The target is the gamma-glutamylcyclotransferase AIG2-like domain-containing protein from Allomuricauda.

Target sequence: MKCTQHYFCYSDLQTNERQLQVLGRKITGKKDILKGFKLVEKQGFDAPFAVQSNNPVHKLEGTLYNISFVDLFHLDEYEEQFKTTRIKAELRSGLMAWVYIDSLN

Starting binder sequence: SEETEAEYFRRYGIPPNGLYPEPPEELLSPAEKIVLAMMDILIEHGDPNSAEYRRERRALLATLAALRRERAAAAA

Predicted structure:
């Protein structure tokens, strides 16, 4: 299967445990940065979520993964419980990648 | 002799532990290729934030899983 999708992760999906749970395998990626986003707390959830910010000093550190569209479907299934949405955003490296952000914006 | 997970996956298209890595293209059945093409189209043209996308996604994933189980059963 071709890995044609770029996915930027700032959450615990960066751990082997979550990767095995959601994708069925361990994956490797490269460190990258998403500018113009910050983490906010969301009622009912223990982990913070990304929202777009107008402050240019805000940034998220994370990992860029190359994945298949089947992997992306499994991520969509997993993320549905957190009420996130998926957008394309440009990373500091210049690559466009999918990022899950808080859907309440 | 023991097979690596990658060799097993290449031969049978299903990992021994039941998890879902994607098989190499040469191991896919014609039906699997059609479903994968439909998934690719949905990613390219669908709205990931719509109820229609979520419904289609679940249906395609279920179909793909069923086809992979059938291929694995036939190979045994």
């Amino acid at each position: 299967m071709k890995c044609t999708q770029h996915y930027f992760c700032y959450s615990d999906l960066q751990t082997n445990e979550r990767q095995l749970q959601v994708l069925g395998r361990k994956i490797t990626g490269k460190k990258d940065i998403l500018k113009g986003f910050k983490l906010v707390e969301k009622q009912g959830f223990d982990a913070p979520f990304a929202v777009q910010s107008n402050n240019p000093v805000h940034k998220l550190e994370g990992t860029l993964y190359n994945i298949s569209f089947v992997d992306l479907f499994h991520l969509d299934e997993y993320e549905e419980q957190f009420k996130t949405t998926r957008i394309k955003a440009e990373l500091r490296s210049g690559l466009m990648a999918w990022v899950y952000i808080d859907s309440l914006n | 002799s023991e097979e690596t997970e990658a060799e097993y996956f290449r031969r049978y298209g299903i990992p021994p532990n039941g998890l879902y890595p994607e098989p190499p293209e040469e191991l896919l059945s014609p039906a699997e290729k059609i479903v994968l093409a439909m998934m690719d189209i949905l990613i390219e043209h669908g709205d990931p934030n719509s109820a229609e996308y979520r419904r289609e996604r679940r249906a395609l994933l279920a179909t793909l899983a069923a086809l992979r189980r059938e291929r694995a059963a036939a190979a045994a």

All structures and changes in binding here are computed predictions, not measurements.

## Design 1

Q: What do the binder mutations E5→R and E22→P do to the predicted strength of the complex?

A: They weaken it, so the starting binder remains the template, the best design so far. E5, in helix 1, has no steady contact, while loop residue E22 rests against target M1 and V70. The variant cannot be placed reliably, leaving the cause unclear.

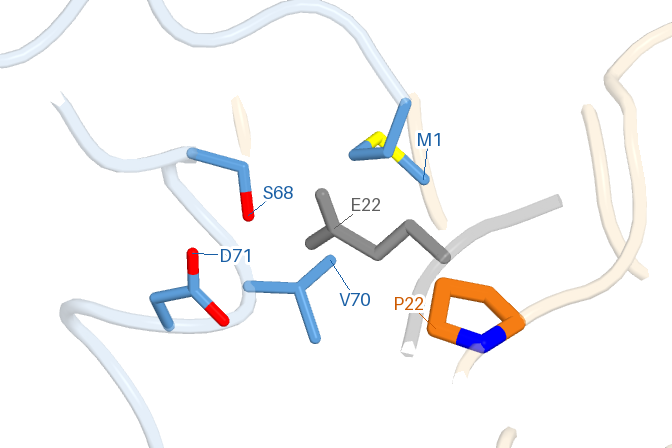
E22→P near target M1, S68 and V70, with the old side chain gray, the new one orange and target residues blue. Dashes in these pictures mark polar contacts in a single prediction; some don't hold up in repeat predictions, and the text doesn't count them.

## Design 2

Q: If the binder carries E22→K and E25→V, does its modelled binding get stronger?

A: No, it weakens greatly. Two acidic loop residues turn basic and hydrophobic, though only E22 has steady target contacts to lose. No dependable binding arrangement emerges to explain the drop.

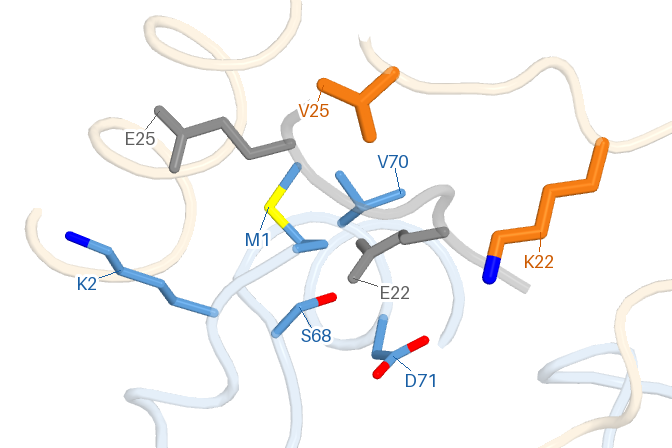
E22→K and E25→V laid onto the template's pose, near target M1, K2 and V70.

## Design 3

Q: With E22→P and E32→D, is predicted binding tightened or loosened?

A: Tightened greatly, and this becomes the template. P22 only grazes target S68, and position 32, in helix 2, has no steady contact before or after. The binder shifts, however: its E25 hydrogen-bonds to the backbone of target M1, its K33 packs against M1, and its D40 forms a salt bridge with target K2. This grip may outweigh contacts lost at target G24, D76 and T85. Design 1 also has P22, so proline alone does not guarantee the gain.

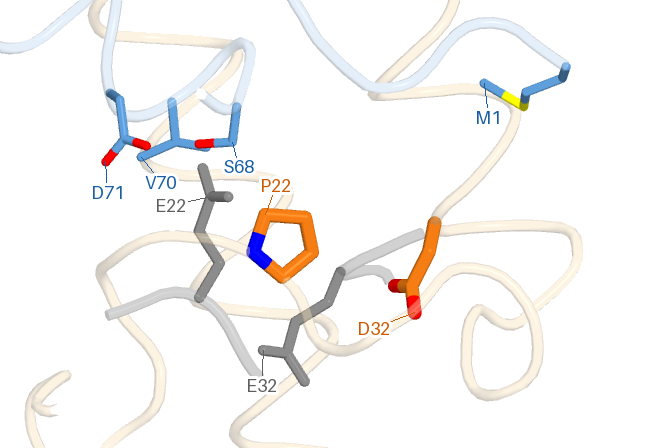
E22→P and E32→D, with target M1, S68 and V70.

## Design 4

Q: Do I43→V and P48→F make this a weaker binder in the model?

A: Yes, much weaker. I43, in helix 2, nestles among target Q5, F69, L72, F73 and W98, and its backbone hydrogen-bonds to target R86. The smaller valine keeps only F69, L72 and F73. In the next loop, F48 retains proline's contact with target R86 and adds W98, but the binder shifts and loses its recent hold on target M1 and K2.

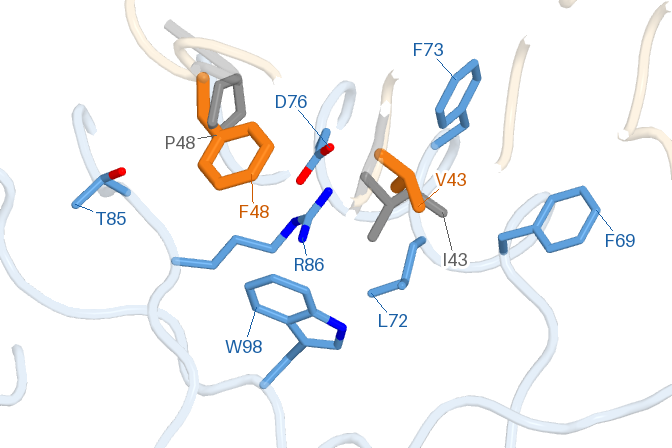
I43→V and P48→F, with target F69, F73, R86 and W98.

## Design 5

Q: Is the computed interaction likely to be reinforced by Y20→K and P22→Q?

A: No, it is likely undermined severely. In this loop, Y20 has no steady target contact and P22 very little. The variant has no trustworthy placement, so neither mutation can be singled out.

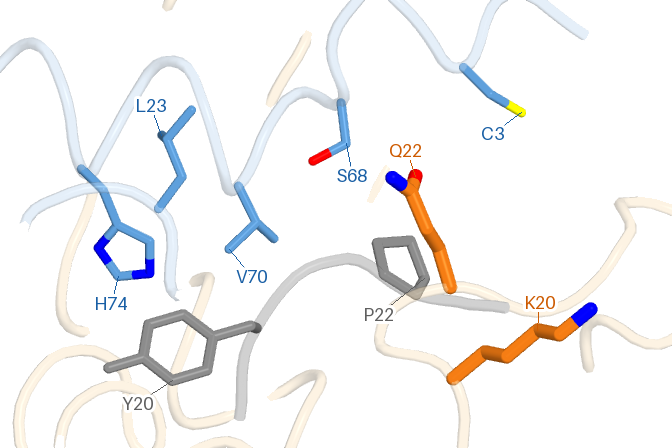
Y20→K and P22→Q laid onto the template's pose, near target C3, S68 and V70.

## Design 6

Q: What do I14→Q and E44→W do to the predicted strength of the complex?

A: They weaken it. Loop position 14 makes no steady contact either way. E44, in helix 2, forms salt bridges with target K2 and K88 and hydrogen-bonds to target Q5. Tryptophan instead lies against K88 and W98, and the shifted binder also loses the bridge from its D40 to K2. This lysine-bearing patch seems to prefer an acid to added bulk.

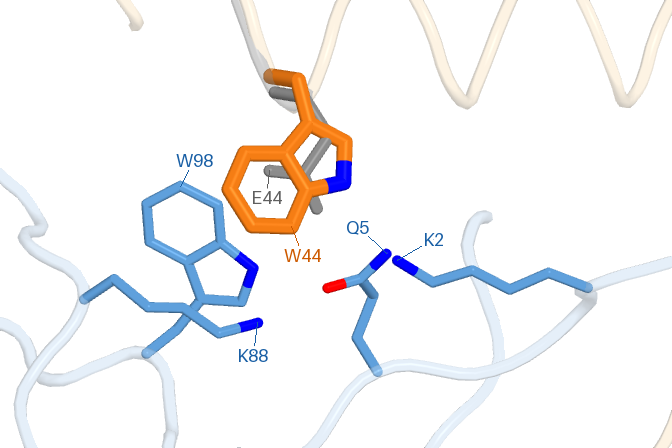
E44→W among target K2, Q5, K88 and W98.

## Design 7

Q: If the binder carries G18→I and A65→E, does its modelled binding get stronger?

A: No, it stays about the same, and the template is kept. The binder shifts, but neither loop position 18 nor position 65 in helix 3 steadily touches the target before or after.

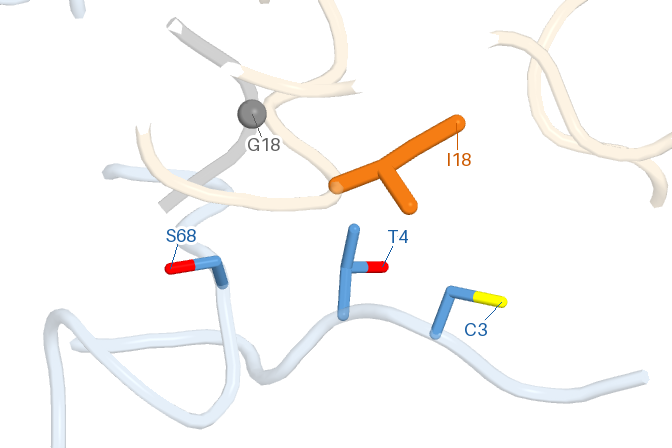
G18→I near target C3, T4 and S68, with the old binder laid onto the new pose.

## Design 8

Q: With I43→F and E44→S, is predicted binding tightened or loosened?

A: Loosened greatly. F43 keeps most of isoleucine's packing but loses target W98 and the backbone bond to target R86. The short, neutral S44 keeps none of glutamate's contacts. The binder also moves off target M1, and new bonds to target D76 and R86 apparently cannot compensate.

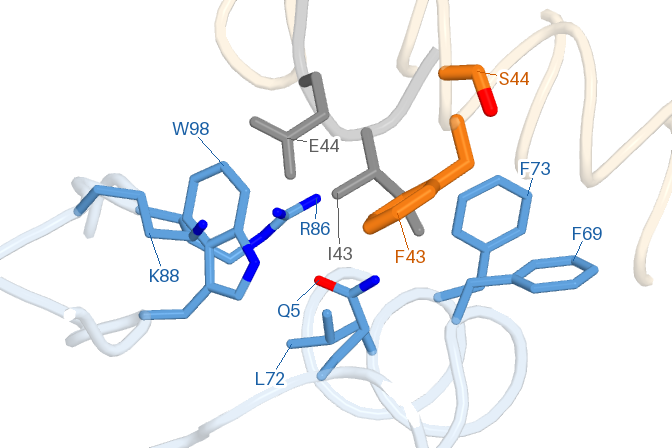
I43→F and E44→S, with target Q5, F69, K88 and W98.

## Design 9

Q: Do I43→E and L64→N make this a weaker binder in the model?

A: Yes, far weaker, with no reliable placement. L64, in helix 3, only brushes target V70 in the template. I43→E is the likelier cause, since it would put a charge among the target's hydrophobic F69, L72 and F73.

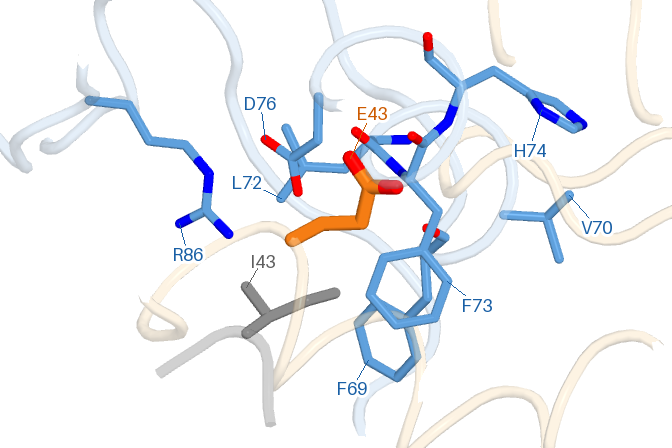
I43→E laid onto the template's pose, near target F69, L72 and F73.

## Design 10

Q: Is the computed interaction likely to be reinforced by L19→F and R57→Y?

A: No, it is likely undermined badly, and the binder's position becomes uncertain. Loop residue L19 has no steady contact in the template. R57, in helix 3, lies against target F73 and forms salt bridges with target E77 and E80. Uncharged tyrosine cannot make those bridges, which may explain the loss.

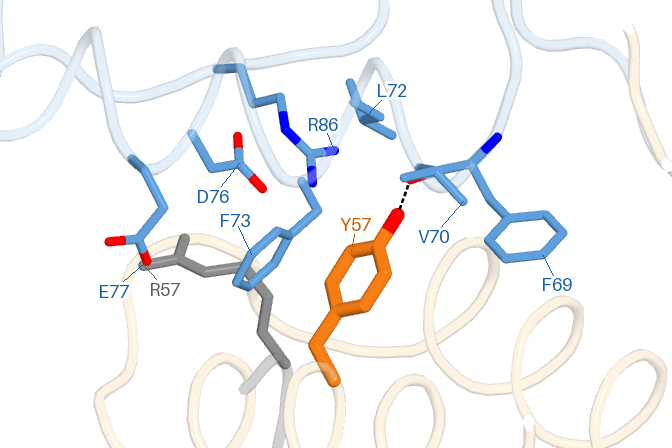
R57→Y near target F73, D76 and E77.

## Design 11

Q: What do I14→T and P22→Q do to the predicted strength of the complex?

A: They strengthen it, giving a new template. Position 14 still has no steady contact. Where proline grazes target S68, glutamine packs against S68 and V70 and hydrogen-bonds to the target backbone at C3, F69 and V70. Its amide can both donate and accept hydrogen bonds, which plausibly suits this site. Binder L19 and R57 also gain packing against target H74 and D76, respectively. Design 5 shares Q22, casting suspicion on its other mutation, Y20→K.

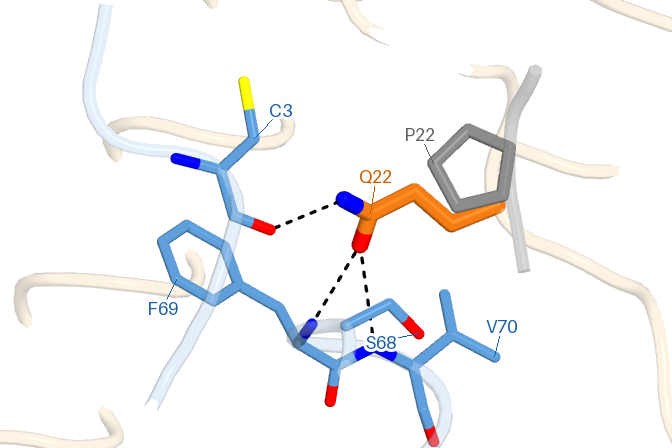
P22→Q beside target C3, S68, F69 and V70.

## Design 12

Q: If the binder carries Y20→K and I41→R, does its modelled binding get stronger?

A: No, it weakens sharply, and no dependable complex emerges. Y20 only skims target V70, and I41, in helix 2, has no steady contact, so direct contacts do not explain the result.

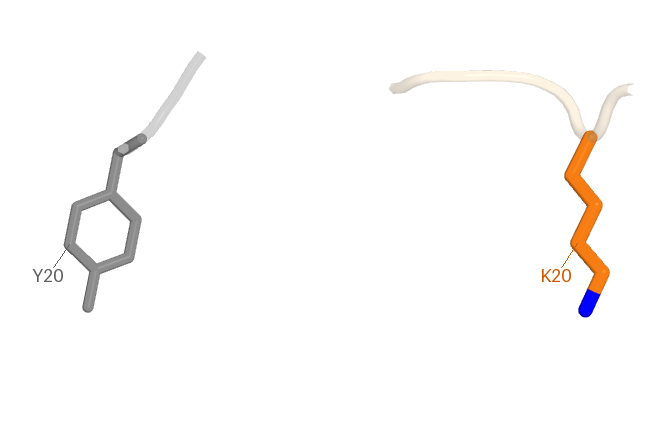
Y20→K laid onto the template's pose, with no target residue close enough to draw.

## Design 13

Q: With Y20→K and A72→V, is predicted binding tightened or loosened?

A: Loosened greatly. K20 lacks tyrosine's light touch on target V70, and position 72, in helix 3, has no steady contact either way. The binder shifts, and its Q22 loses target C3, S68 and F69. Perhaps Y20 helps shape the loop that presents Q22.

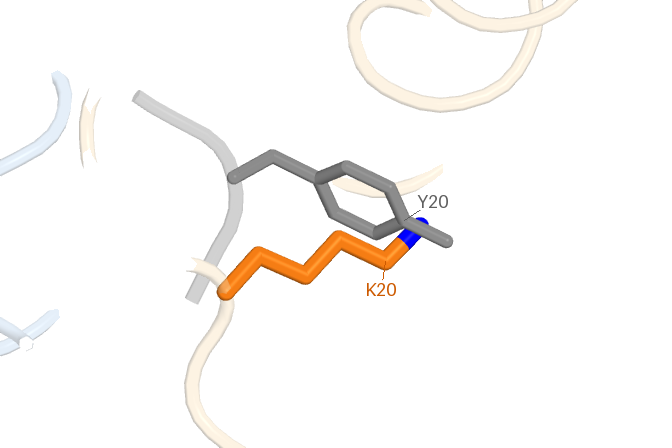
Y20→K, with no target residue close enough to draw.

## Design 14

Q: Do Y20→K and R54→K make this a weaker binder in the model?

A: Yes, much weaker. In helix 3, K54 still rests against target E80 but lacks arginine's salt bridge to it. K20 again has no steady contact, while binder Q22 slips from target C3 and S68 and binder L19 leaves target H74. The resemblance to design 13 suggests a disturbed loop.

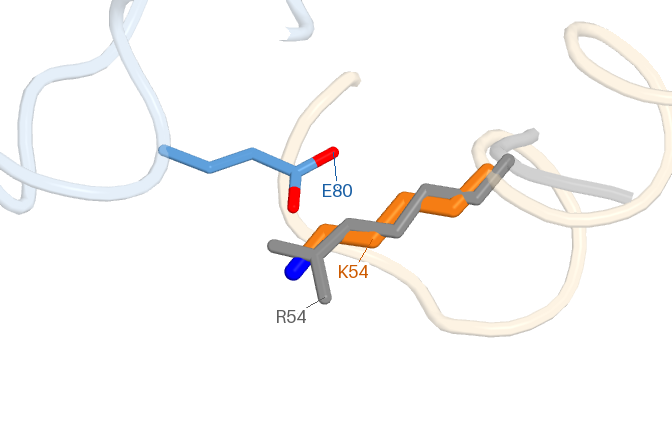
R54→K beside target E80.

## Design 15

Q: Is the computed interaction likely to be reinforced by Y20→K and A31→E?

A: No, it is likely undermined severely, with no reliable placement. A31, in helix 2, has no steady target contact to lose. Y20→K now accompanies a large predicted loss with five different partners, which implicates it even though it never appears alone.

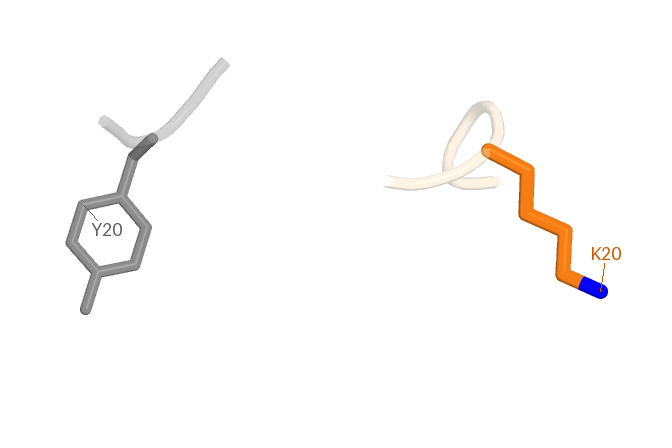
Y20→K laid onto the template's pose, with no target residue close enough to draw.

## Design 16

Q: What do Q22→E and D32→E do to the predicted strength of the complex?

A: They weaken it greatly. Both restore starting residues, and position 32 still has no steady contact. E22 packs against target M1 and V70 but makes none of glutamine's backbone hydrogen bonds, possibly because a carboxylate can only accept them. Binder E25 and K33 also let go of target M1.

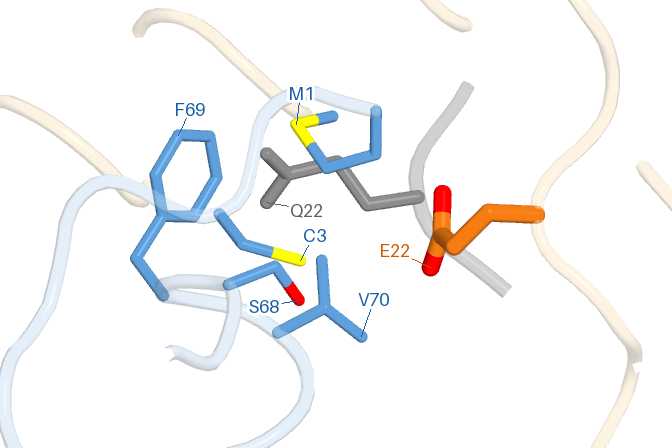
Q22→E among target M1, C3, F69 and V70.

## Design 17

Q: If the binder carries G18→Q and D40→S, does its modelled binding get stronger?

A: No, it weakens instead. Loop residue Q18 gains just a glancing contact with target R25. In helix 2, D40 forms a salt bridge with target K2 and a hydrogen bond with target Q5, whereas serine keeps only the packing against target F69. Binder Q22 also loses its bonds to F69 and V70. The missing charge probably contributes.

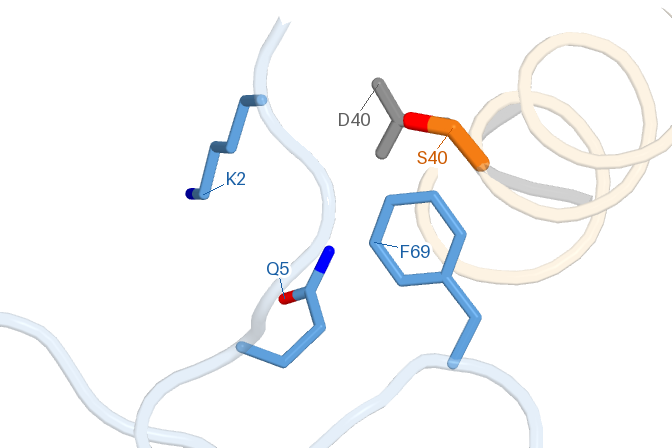
D40→S beside target K2, Q5 and F69.

## What the target favors

The best overall is design 11, which carries I14→T, E22→Q and E32→D and is predicted to bind far more strongly than the starting binder.

Final binder sequence: SEETEAEYFRRYGTPPNGLYPQPPEELLSPADKIVLAMMDILIEHGDPNSAEYRRERRALLATLAALRRERAAAAA

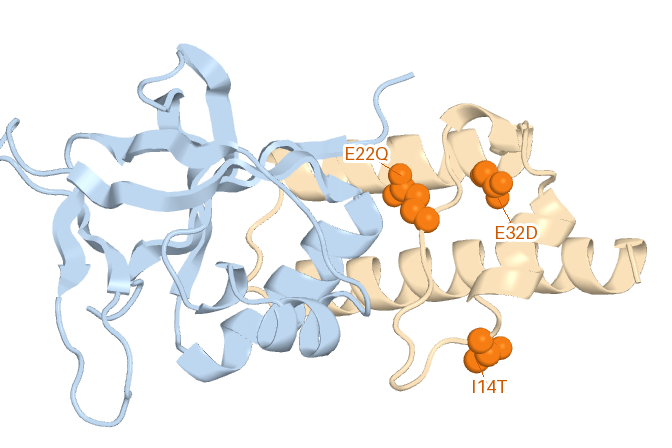
The final complex, with the target pale blue, the binder pale orange and side chains that differ from the start as orange spheres.

The predictions favor a hydrophobic core against target F69, V70, L72 and F73, supplied by binder L36, M39, L42, I43 and L61. At position 43, designs with a smaller, an aromatic or a charged residue all fare much worse than those with isoleucine.

Around that core, they favor complementary charges: acidic binder D40 and E44 facing target K2 and K88, and binder R54 and R57 facing the target's acidic D76, E77 and E80. In the binder's loop, they favor glutamine at 22 to bond with the target backbone, E25 and nearby K33 holding target M1, and tyrosine kept at 20 despite its slight contact.

They disfavor lysine at 20, charged residues at 22 or 43, and removing the charges at 40, 44 or 57. Because the mutations come in pairs, each single-position preference remains an inference.